# Binder mutations against a MazG-like family protein

The target is a MazG-like family protein from Actinomycetes.

Target sequence: MSTAPNVHMLDIAAIAELAGFLNRHNGREVGEMSMQMLKLAEEYGEAVSAWIGYTGQNPRKGVTHSLDDVLDELADVAIAAMVGIQRLGADPATVIGAKIAQMQGRYDRVEATR

Starting binder sequence: SAFDVLEEQARELLRLLKRLVRDYKDKVAALGGGASAAQKDDLRRQQEMLARIKKRFADAFDVDVDDDD

Backbone model:
Amino acid sequence: MSTAPNVHMLDIAAIAELAGFLNRHNGREVGEMSMQMLKLAEEYGEAVSAWIGYTGQNPRKGVTHSLDDVLDELADVAIAAMVGIQRLGADPATVIGAKIAQMQGRYDRVEATR
Amino acid sequence: SAFDVLEEQARELLRLLKRLVRDYKDKVAALGGGASAAQKDDLRRQQEMLARIKKRFADAFDVDVDDDD
Repeated sequence: MSTAPNVHMLDIAAIAELAGFLNRHNGREVGEMSMQMLKLAEEYGEAVSAWIGYTGQNPRKGVTHSLDDVLDELADVAIAAMVGIQRLGADPATVIGAKIAQMQGRYDRVEATR
Repeated sequence: SAFDVLEEQARELLRLLKRLVRDYKDKVAALGGGASAAQKDDLRRQQEMLARIKKRFADAFDVDVDDDD
């Protein structure tokens, strides 16, 4: 068996464990829970910064980031959102799954009306 | 431009985040001596995170994000 320790699949149980840790140690009062919105915005800002650096859109700096940097920051955005859902008392897989089904229904209706 | 549109949307998000933190600051201030240590720490951490977000956007867009205060 030659599995590399750094190859991982999305682990929803790990999201629940992280959210539980945060709830136990920081509580769930509005001041603390608002941090989830701020954290999401922080990760979004990092994703935007990586995108600008990857595409070279800042002419003073040029290309400063790789595609892997962009993917890493987008993963952080997704994790922050899933942790937020879990901390608010819902299962991220269920909530996101329902939204995916809604999106698929809209795309199917668009295809059917072509 | 798409870059200009992204900057405008980032500024609008930042205004909402500033309001979120200010509203909590006002809530803690209204409690006065009744504010818990956890509530004061929550406010401090929110303010620190907001400062990091401001810096991230300012650096990404080469702009001053405090000019609408």

The binding outcomes below are judged from predicted structures, so both are computed, not measured.

## Round 1

The binder mutations L6Y/Y24N/R56H/D62Q are predicted to weaken binding, and the starting sequence remains the working design. In that design, L6 touches target V48, Y24 lies against target V30 and G31, and R56 and D62 form salt bridges with target E46 and R60. The mutant cannot be placed reliably, so the loss cannot be traced to any one of these contacts.

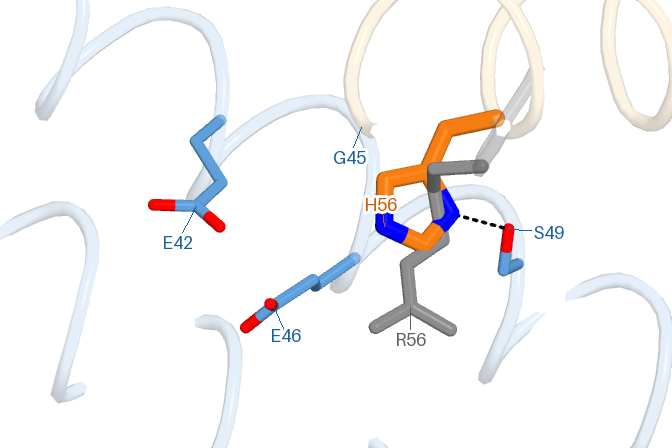
R56H near target E42, G45, E46 and S49, with the old side chain gray, the new one orange and target residues blue. Here and below, any dashes link polar atoms that lie close in one sampled model; the discussion ignores those that don't recur across predictions.

## Round 2

With L17Y/D42Q/M49D/R56L, the predicted effect is negative, and the set is dropped. Binder L17 and M49 originally share target L38 as a hydrophobic partner. Tyrosine may crowd that patch, and aspartate would bring a charge to it, but the mutant's position is too uncertain to check either idea.

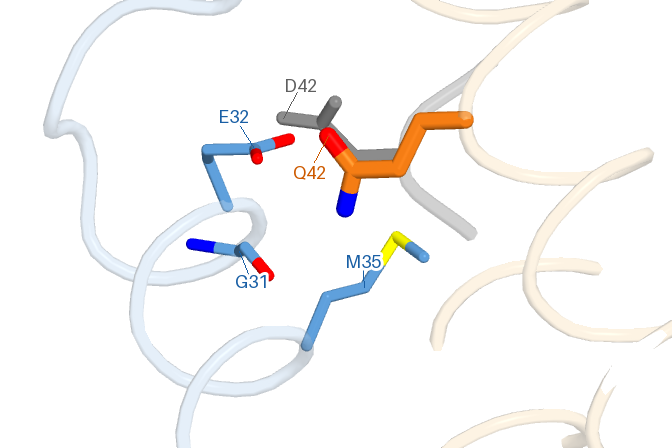
D42Q beside target G31, E32 and M35.

## Round 3

F3M/D42T is predicted to strengthen binding greatly and becomes the working design. Methionine keeps the phenylalanine's contacts with target I52 and Q57. Binder D42 sat close to the like charge of target E32, whereas neutral threonine hydrogen-bonds to that residue without the repulsion. Binder Y24 also gains a hydrogen bond to target E29, and M49 reaches target E42. Charge relief is a plausible explanation, although the two mutations are not separated.

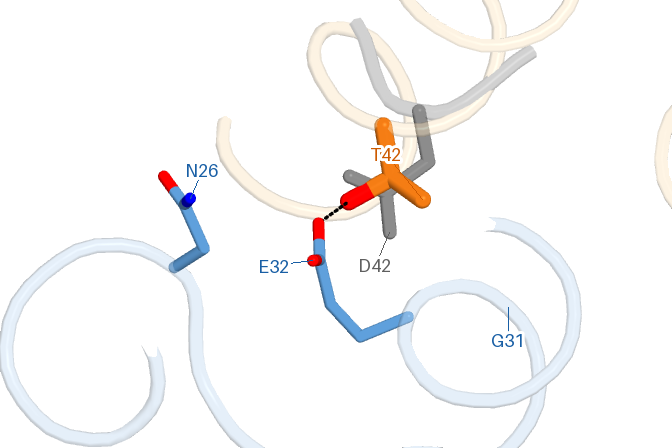
D42T with target N26, G31 and E32.

## Round 4

R45Y/F57L ranks far lower and is set aside. Binder R45 touches target N26 and M35 and forms a salt bridge with target E32. Tyrosine keeps only M35, and nearby binder T42 loses its hold on E32 as well. Binder F57 rests against target Y44 and G45, while the smaller leucine merely grazes G45. Either loss could contribute.

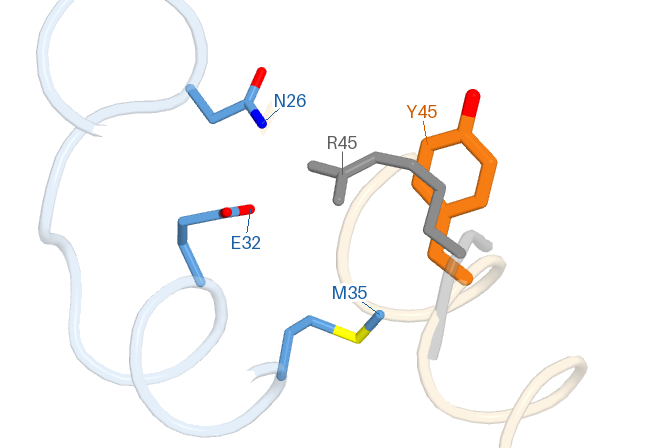
R45Y among target N26, E32 and M35.

## Round 5

Y24K/R52L is predicted to weaken binding sharply, leaving the working design unchanged. Lysine at binder position 24 stays against target G31 but loses the tyrosine's contact and hydrogen bond with target E29. Leucine at 52 still touches target E42, yet cannot form the salt bridge that arginine made. Binder M3 picks up target N58, while binder K27 loses target V30.

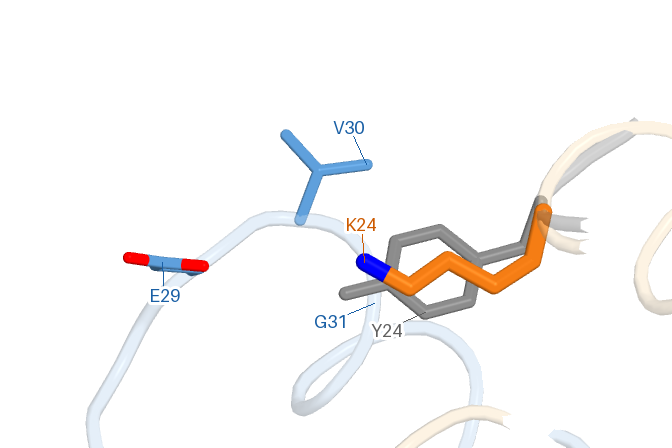
Y24K next to target E29, V30 and G31.

## Round 6

The predicted effect of M3Q/Q46L/M49F/D62N is strongly negative, so none is kept. No dependable complex emerges. In the working design, Q46 hydrogen-bonds to the backbone of target G31, which a leucine side chain cannot do. Binder M49 fits among target M35, L38, K39 and E42, where a rigid ring might be harder to accommodate.

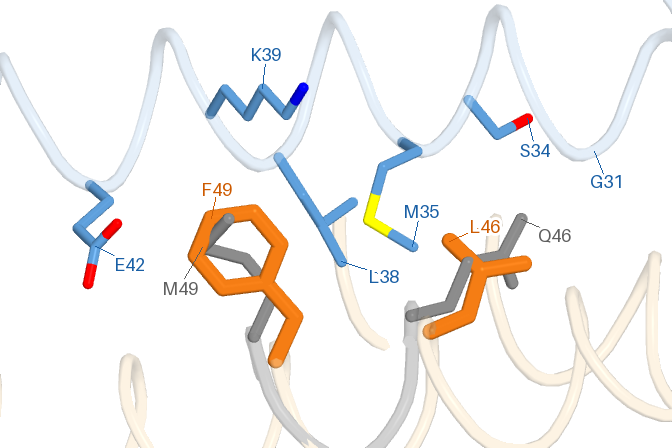
M49F and Q46L with target G31, S34, M35, L38, K39 and E42.

## Round 7

M3K/I53S ranks lower and is not carried forward. Binder M3 lies against target I52 and Q57, but lysine only brushes Q57. Binder I53 covers target L38 and E42, whereas serine makes marginal contact with A41 and E42. Both mutations trade a nonpolar side chain for a polar one, and the lost hydrophobic contact probably accounts for the decline.

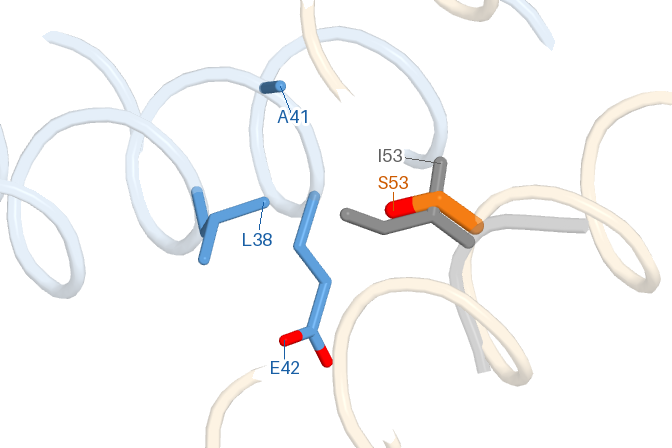
I53S facing target L38, A41 and E42.

## Round 8

For L13K/L17Q/R45E/R56H, predicted binding is much weaker, and the working design stands. The first two mutations put polar groups where binder leucines meet target Y44, L38 and A41. R45E reverses the charge that faces target E32. These are plausible liabilities, but without a trustworthy placement their roles remain unresolved.

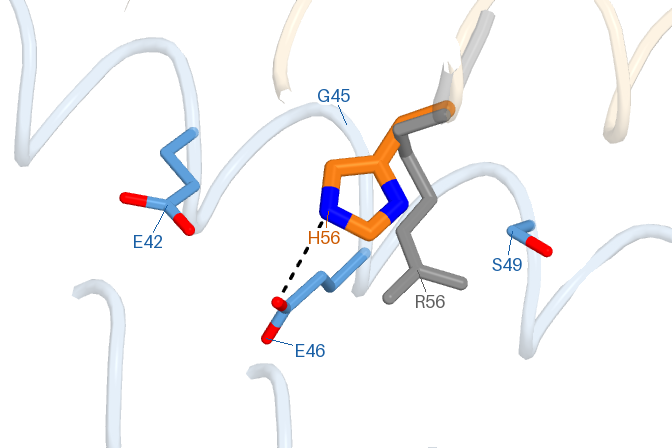
R56H alongside target E42, G45, E46 and S49.

## Round 9

Y24K alone ranks far lower and is discarded. The lysine loses target E29 and scarcely reaches G31, while binder L20 and K27 lose target S34 and V30. This mutation is therefore enough to produce a large drop without the R52L of round 5. Although a positive charge might seem suited to a nearby glutamate, no salt bridge appears. The tyrosine ring may help seat this stretch of the binder's first helix.

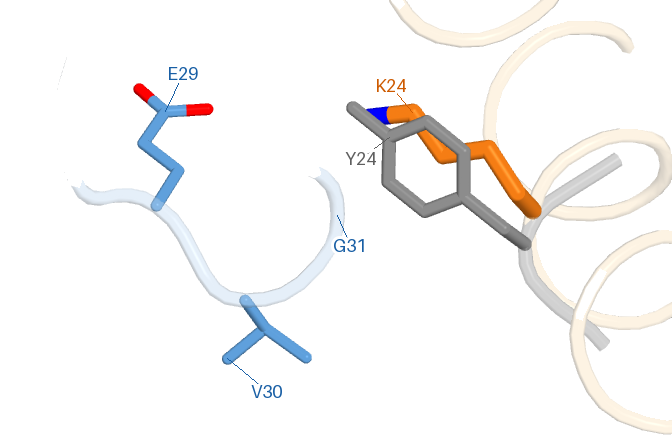
Y24K in the vicinity of target E29, V30 and G31.

## Round 10

Y24H is predicted to weaken binding, so tyrosine stays. Histidine keeps contact with target G31 but loses E29, and binder K27 again parts from target V30. The penalty is smaller than with lysine, suggesting that a flat ring does part of the job and that tyrosine's greater size and reach do more.

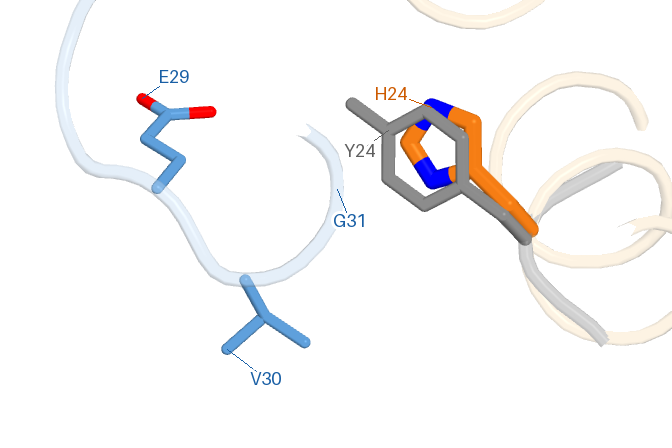
Y24H near target E29, V30 and G31.

## Round 11

Q46K/F61W has a large negative predicted effect and is rejected. Lysine preserves the glutamine's hydrogen bond to the backbone of target G31 and its contact with L38, adding M35. Tryptophan at binder position 61 meets target Y44 and V48 in place of I52. Elsewhere, binder M3 loses target Q57 and Y24 loses target E29. These scattered losses may reflect a shift in how the binder sits, though either mutation could be responsible.

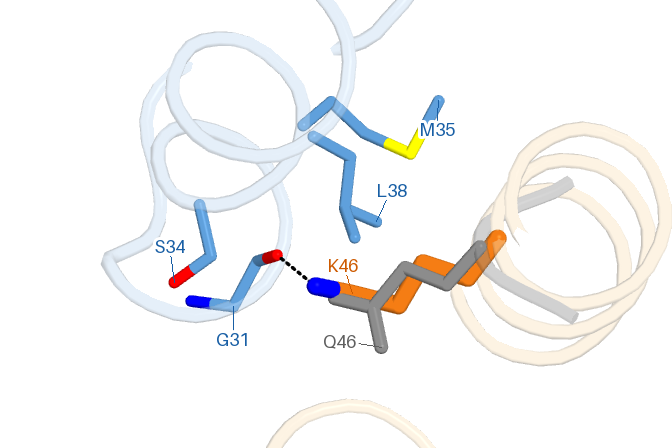
Q46K with target G31, S34, M35 and L38.

## Round 12

R45K/F61R ranks far below the working design, which is retained. Despite its positive charge, lysine loses the arginine's salt bridge to target E32 and its contact with N26, keeping only M35. Arginine at binder position 61 finds no lasting partner, whereas phenylalanine touched target I52. Adjacent binder D62 also loses its salt bridge to target R60. A new contact between binder L13 and target A41 apparently does not compensate.

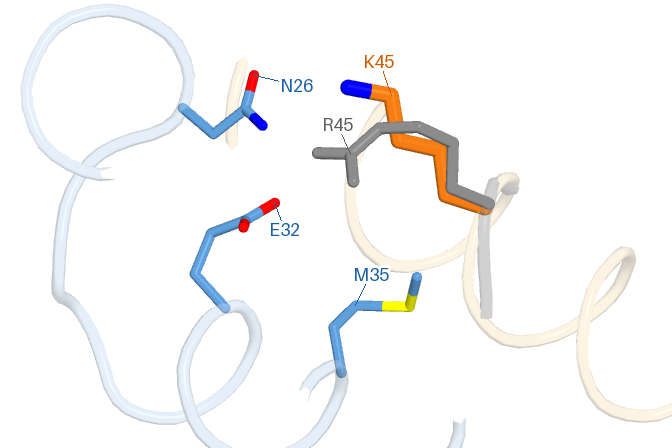
R45K beside target N26, E32 and M35.

## Round 13

D26N/K27M/R45V/R56I is predicted to strengthen binding, and all four mutations enter the working design. Binder position 26 has no stable target contact before or after. M27 touches target V30 as lysine did, and I56 keeps target G45 and E46 while giving up the salt bridge to E46. V45 retains only target M35, binder T42 loses target E32, and M49 loses target E42.

The contacts do not explain the gain. Nonpolar side chains may suit positions 27 and 56, but no single mutation can be credited.

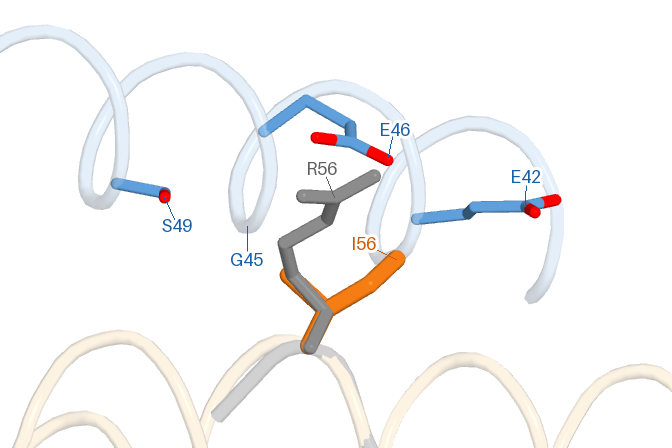
R56I against target E42, G45, E46 and S49.

## Round 14

With L17Y/T42I/R52K/D62E, the design ranks far lower, and the set is abandoned. R52K and D62E preserve charge but alter the geometry of side chains that form salt bridges with target E42 and R60. The other two add bulk near target L38 and G31. The modelled arrangement is too uncertain to show which change matters.

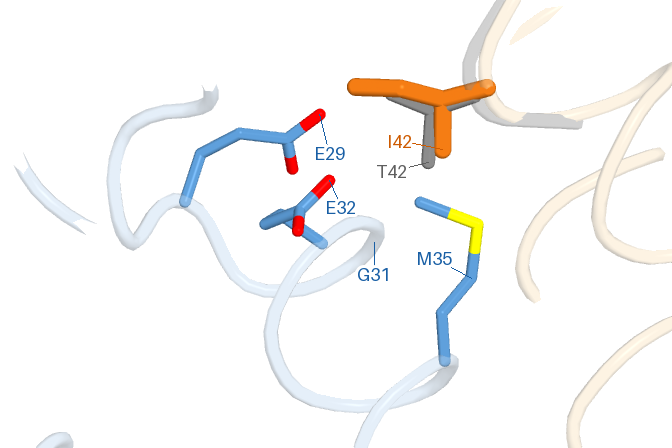
T42I near target E29, G31, E32 and M35.

## Round 15

L13N/L20Y/M49F/A60V is predicted to weaken binding substantially and goes no further. Asparagine replaces a hydrophobic partner of target Y44, while the other mutations enlarge side chains facing target S34, L38 and S49. Crowding is conceivable, but no reliable binding mode is found. M49F has now appeared in two unfavorable sets, neither of which isolates it.

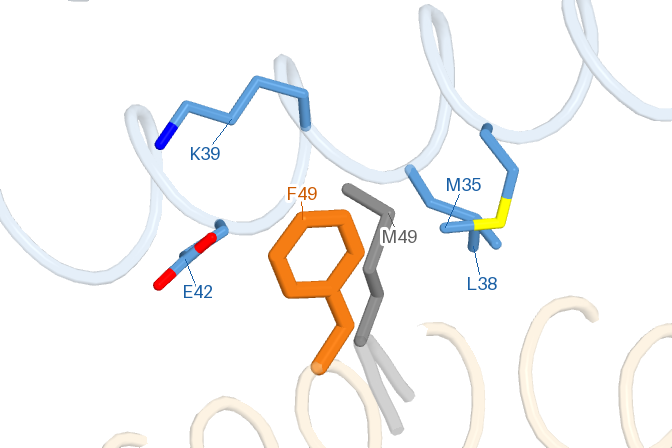
M49F among target M35, L38, K39 and E42.

## Round 16

The predicted effect of T42M/D59Q is strongly negative, and the working design is unchanged. Methionine extends beyond the threonine's contact with target G31 to reach E32 and M35. Binder position 59 keeps its backbone hydrogen bond to target K61. Meanwhile, binder M49 exchanges target K39 for E42, and Y24 no longer lies against target E29. The longer side chain may disturb its neighbors, or the loss of charge at 59 may matter. Either way, touching more residues does not guarantee a higher rank.

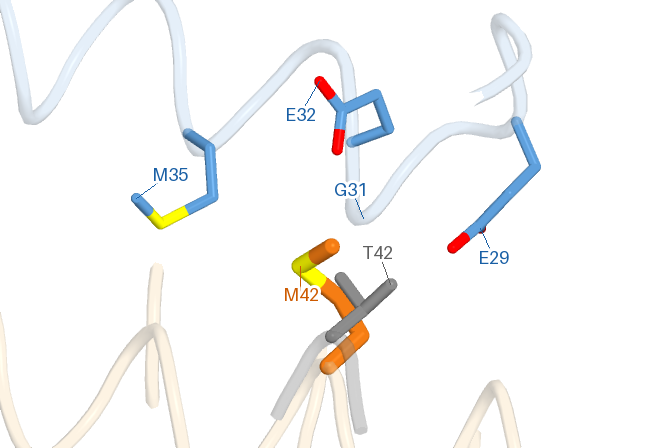
T42M with target E29, G31, E32 and M35.

## Round 17

On its own, F57L ranks lower, so phenylalanine is kept. As in round 4, leucine loses target Y44 and only skims G45. Glycine has no side chain and leaves an open patch on the target helix, which a broad ring probably covers better while also reaching the neighboring tyrosine. Hydrophobicity alone appears insufficient here.

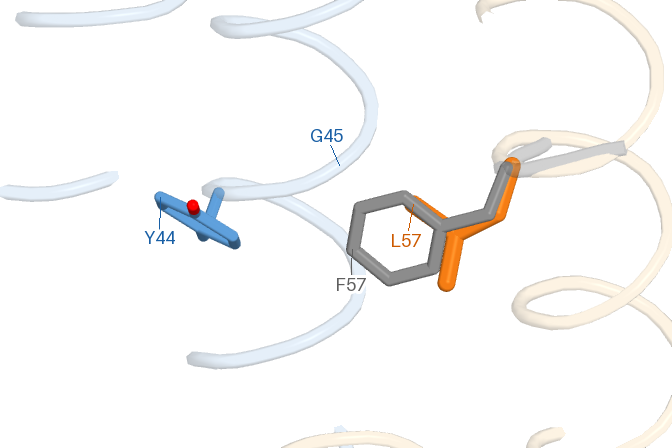
F57L opposite target Y44 and G45.

## Round 18

L6I/L13Y/F61Y/D62Y is predicted to weaken binding markedly and is not adopted. In the working design, L6 lightly touches target Y44, L13 rests against it, and F61 meets target I52. D62Y removes the charge needed for the salt bridge to target R60. Three new tyrosines may also be hard to fit, although the mutant cannot be positioned well enough to tell.

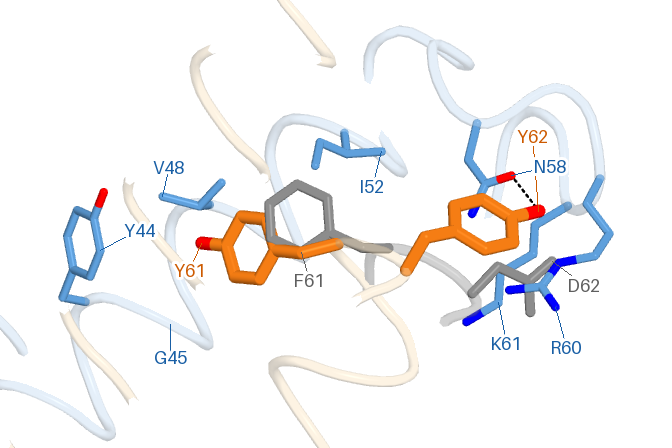
F61Y and D62Y with target Y44, G45, V48, I52, N58, R60 and K61.

## Round 19

V45R is predicted to strengthen binding and joins the working design. Valine touched only target M35, whereas arginine also reaches target N26 and restores the salt bridge to E32. Binder T42 regains its hydrogen bond to E32, and M49 regains target E42. Arginine's long reach and broad charged tip probably explain why it makes contacts that valine, tyrosine and lysine miss.

The gain in round 13 thus seems to have come despite R45V. Binder Y24 now loses target E29, so that hydrogen bond is unlikely to be the whole reason tyrosine is preferred.

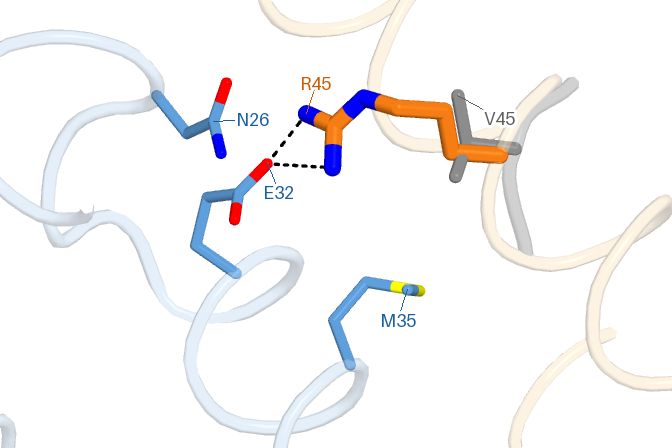
V45R beside target N26, E32 and M35.

## The final design

The design from round 19 is the best overall and ranks far above the start, with a confidently predicted interface. It carries F3M/D26N/K27M/D42T/R56I.

Final binder sequence: SAMDVLEEQARELLRLLKRLVRDYKNMVAALGGGASAAQKDTLRRQQEMLARIKKIFADAFDVDVDDDD

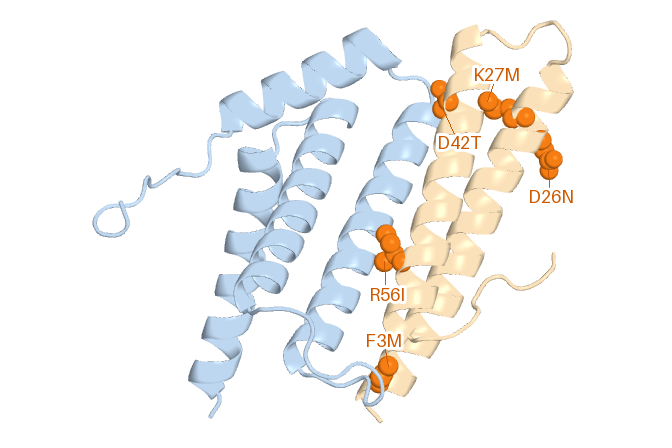
The final complex, with the target pale blue, the binder pale orange and side chains that differ from the start as orange spheres.

## What the predictions favor

Single mutations give the clearest guidance. The predictions favor arginine at binder position 45, paired with target E32, tyrosine at 24 over target G31, and phenylalanine at 57 against target Y44 and G45.

Evidence elsewhere comes from combined mutations and is less certain. It favors a hydrophobic core in which binder L13 meets target Y44 and binder L17, M49 and I53 surround target L38, with binder M3 and F61 covering target I52. Around this core, binder Q46 hydrogen-bonds to the backbone of target G31, and binder R52 and D62 pair with target E42 and R60. A small, neutral threonine appears to suit position 42, while nonpolar methionine and isoleucine are accepted at 27 and 56.

The predictions argue against lysine or histidine at 24 and leucine at 57. More tentatively, they discourage a negative charge near target E32, polar or bulkier replacements in the core, and the assumption that side chains of the same charge are interchangeable.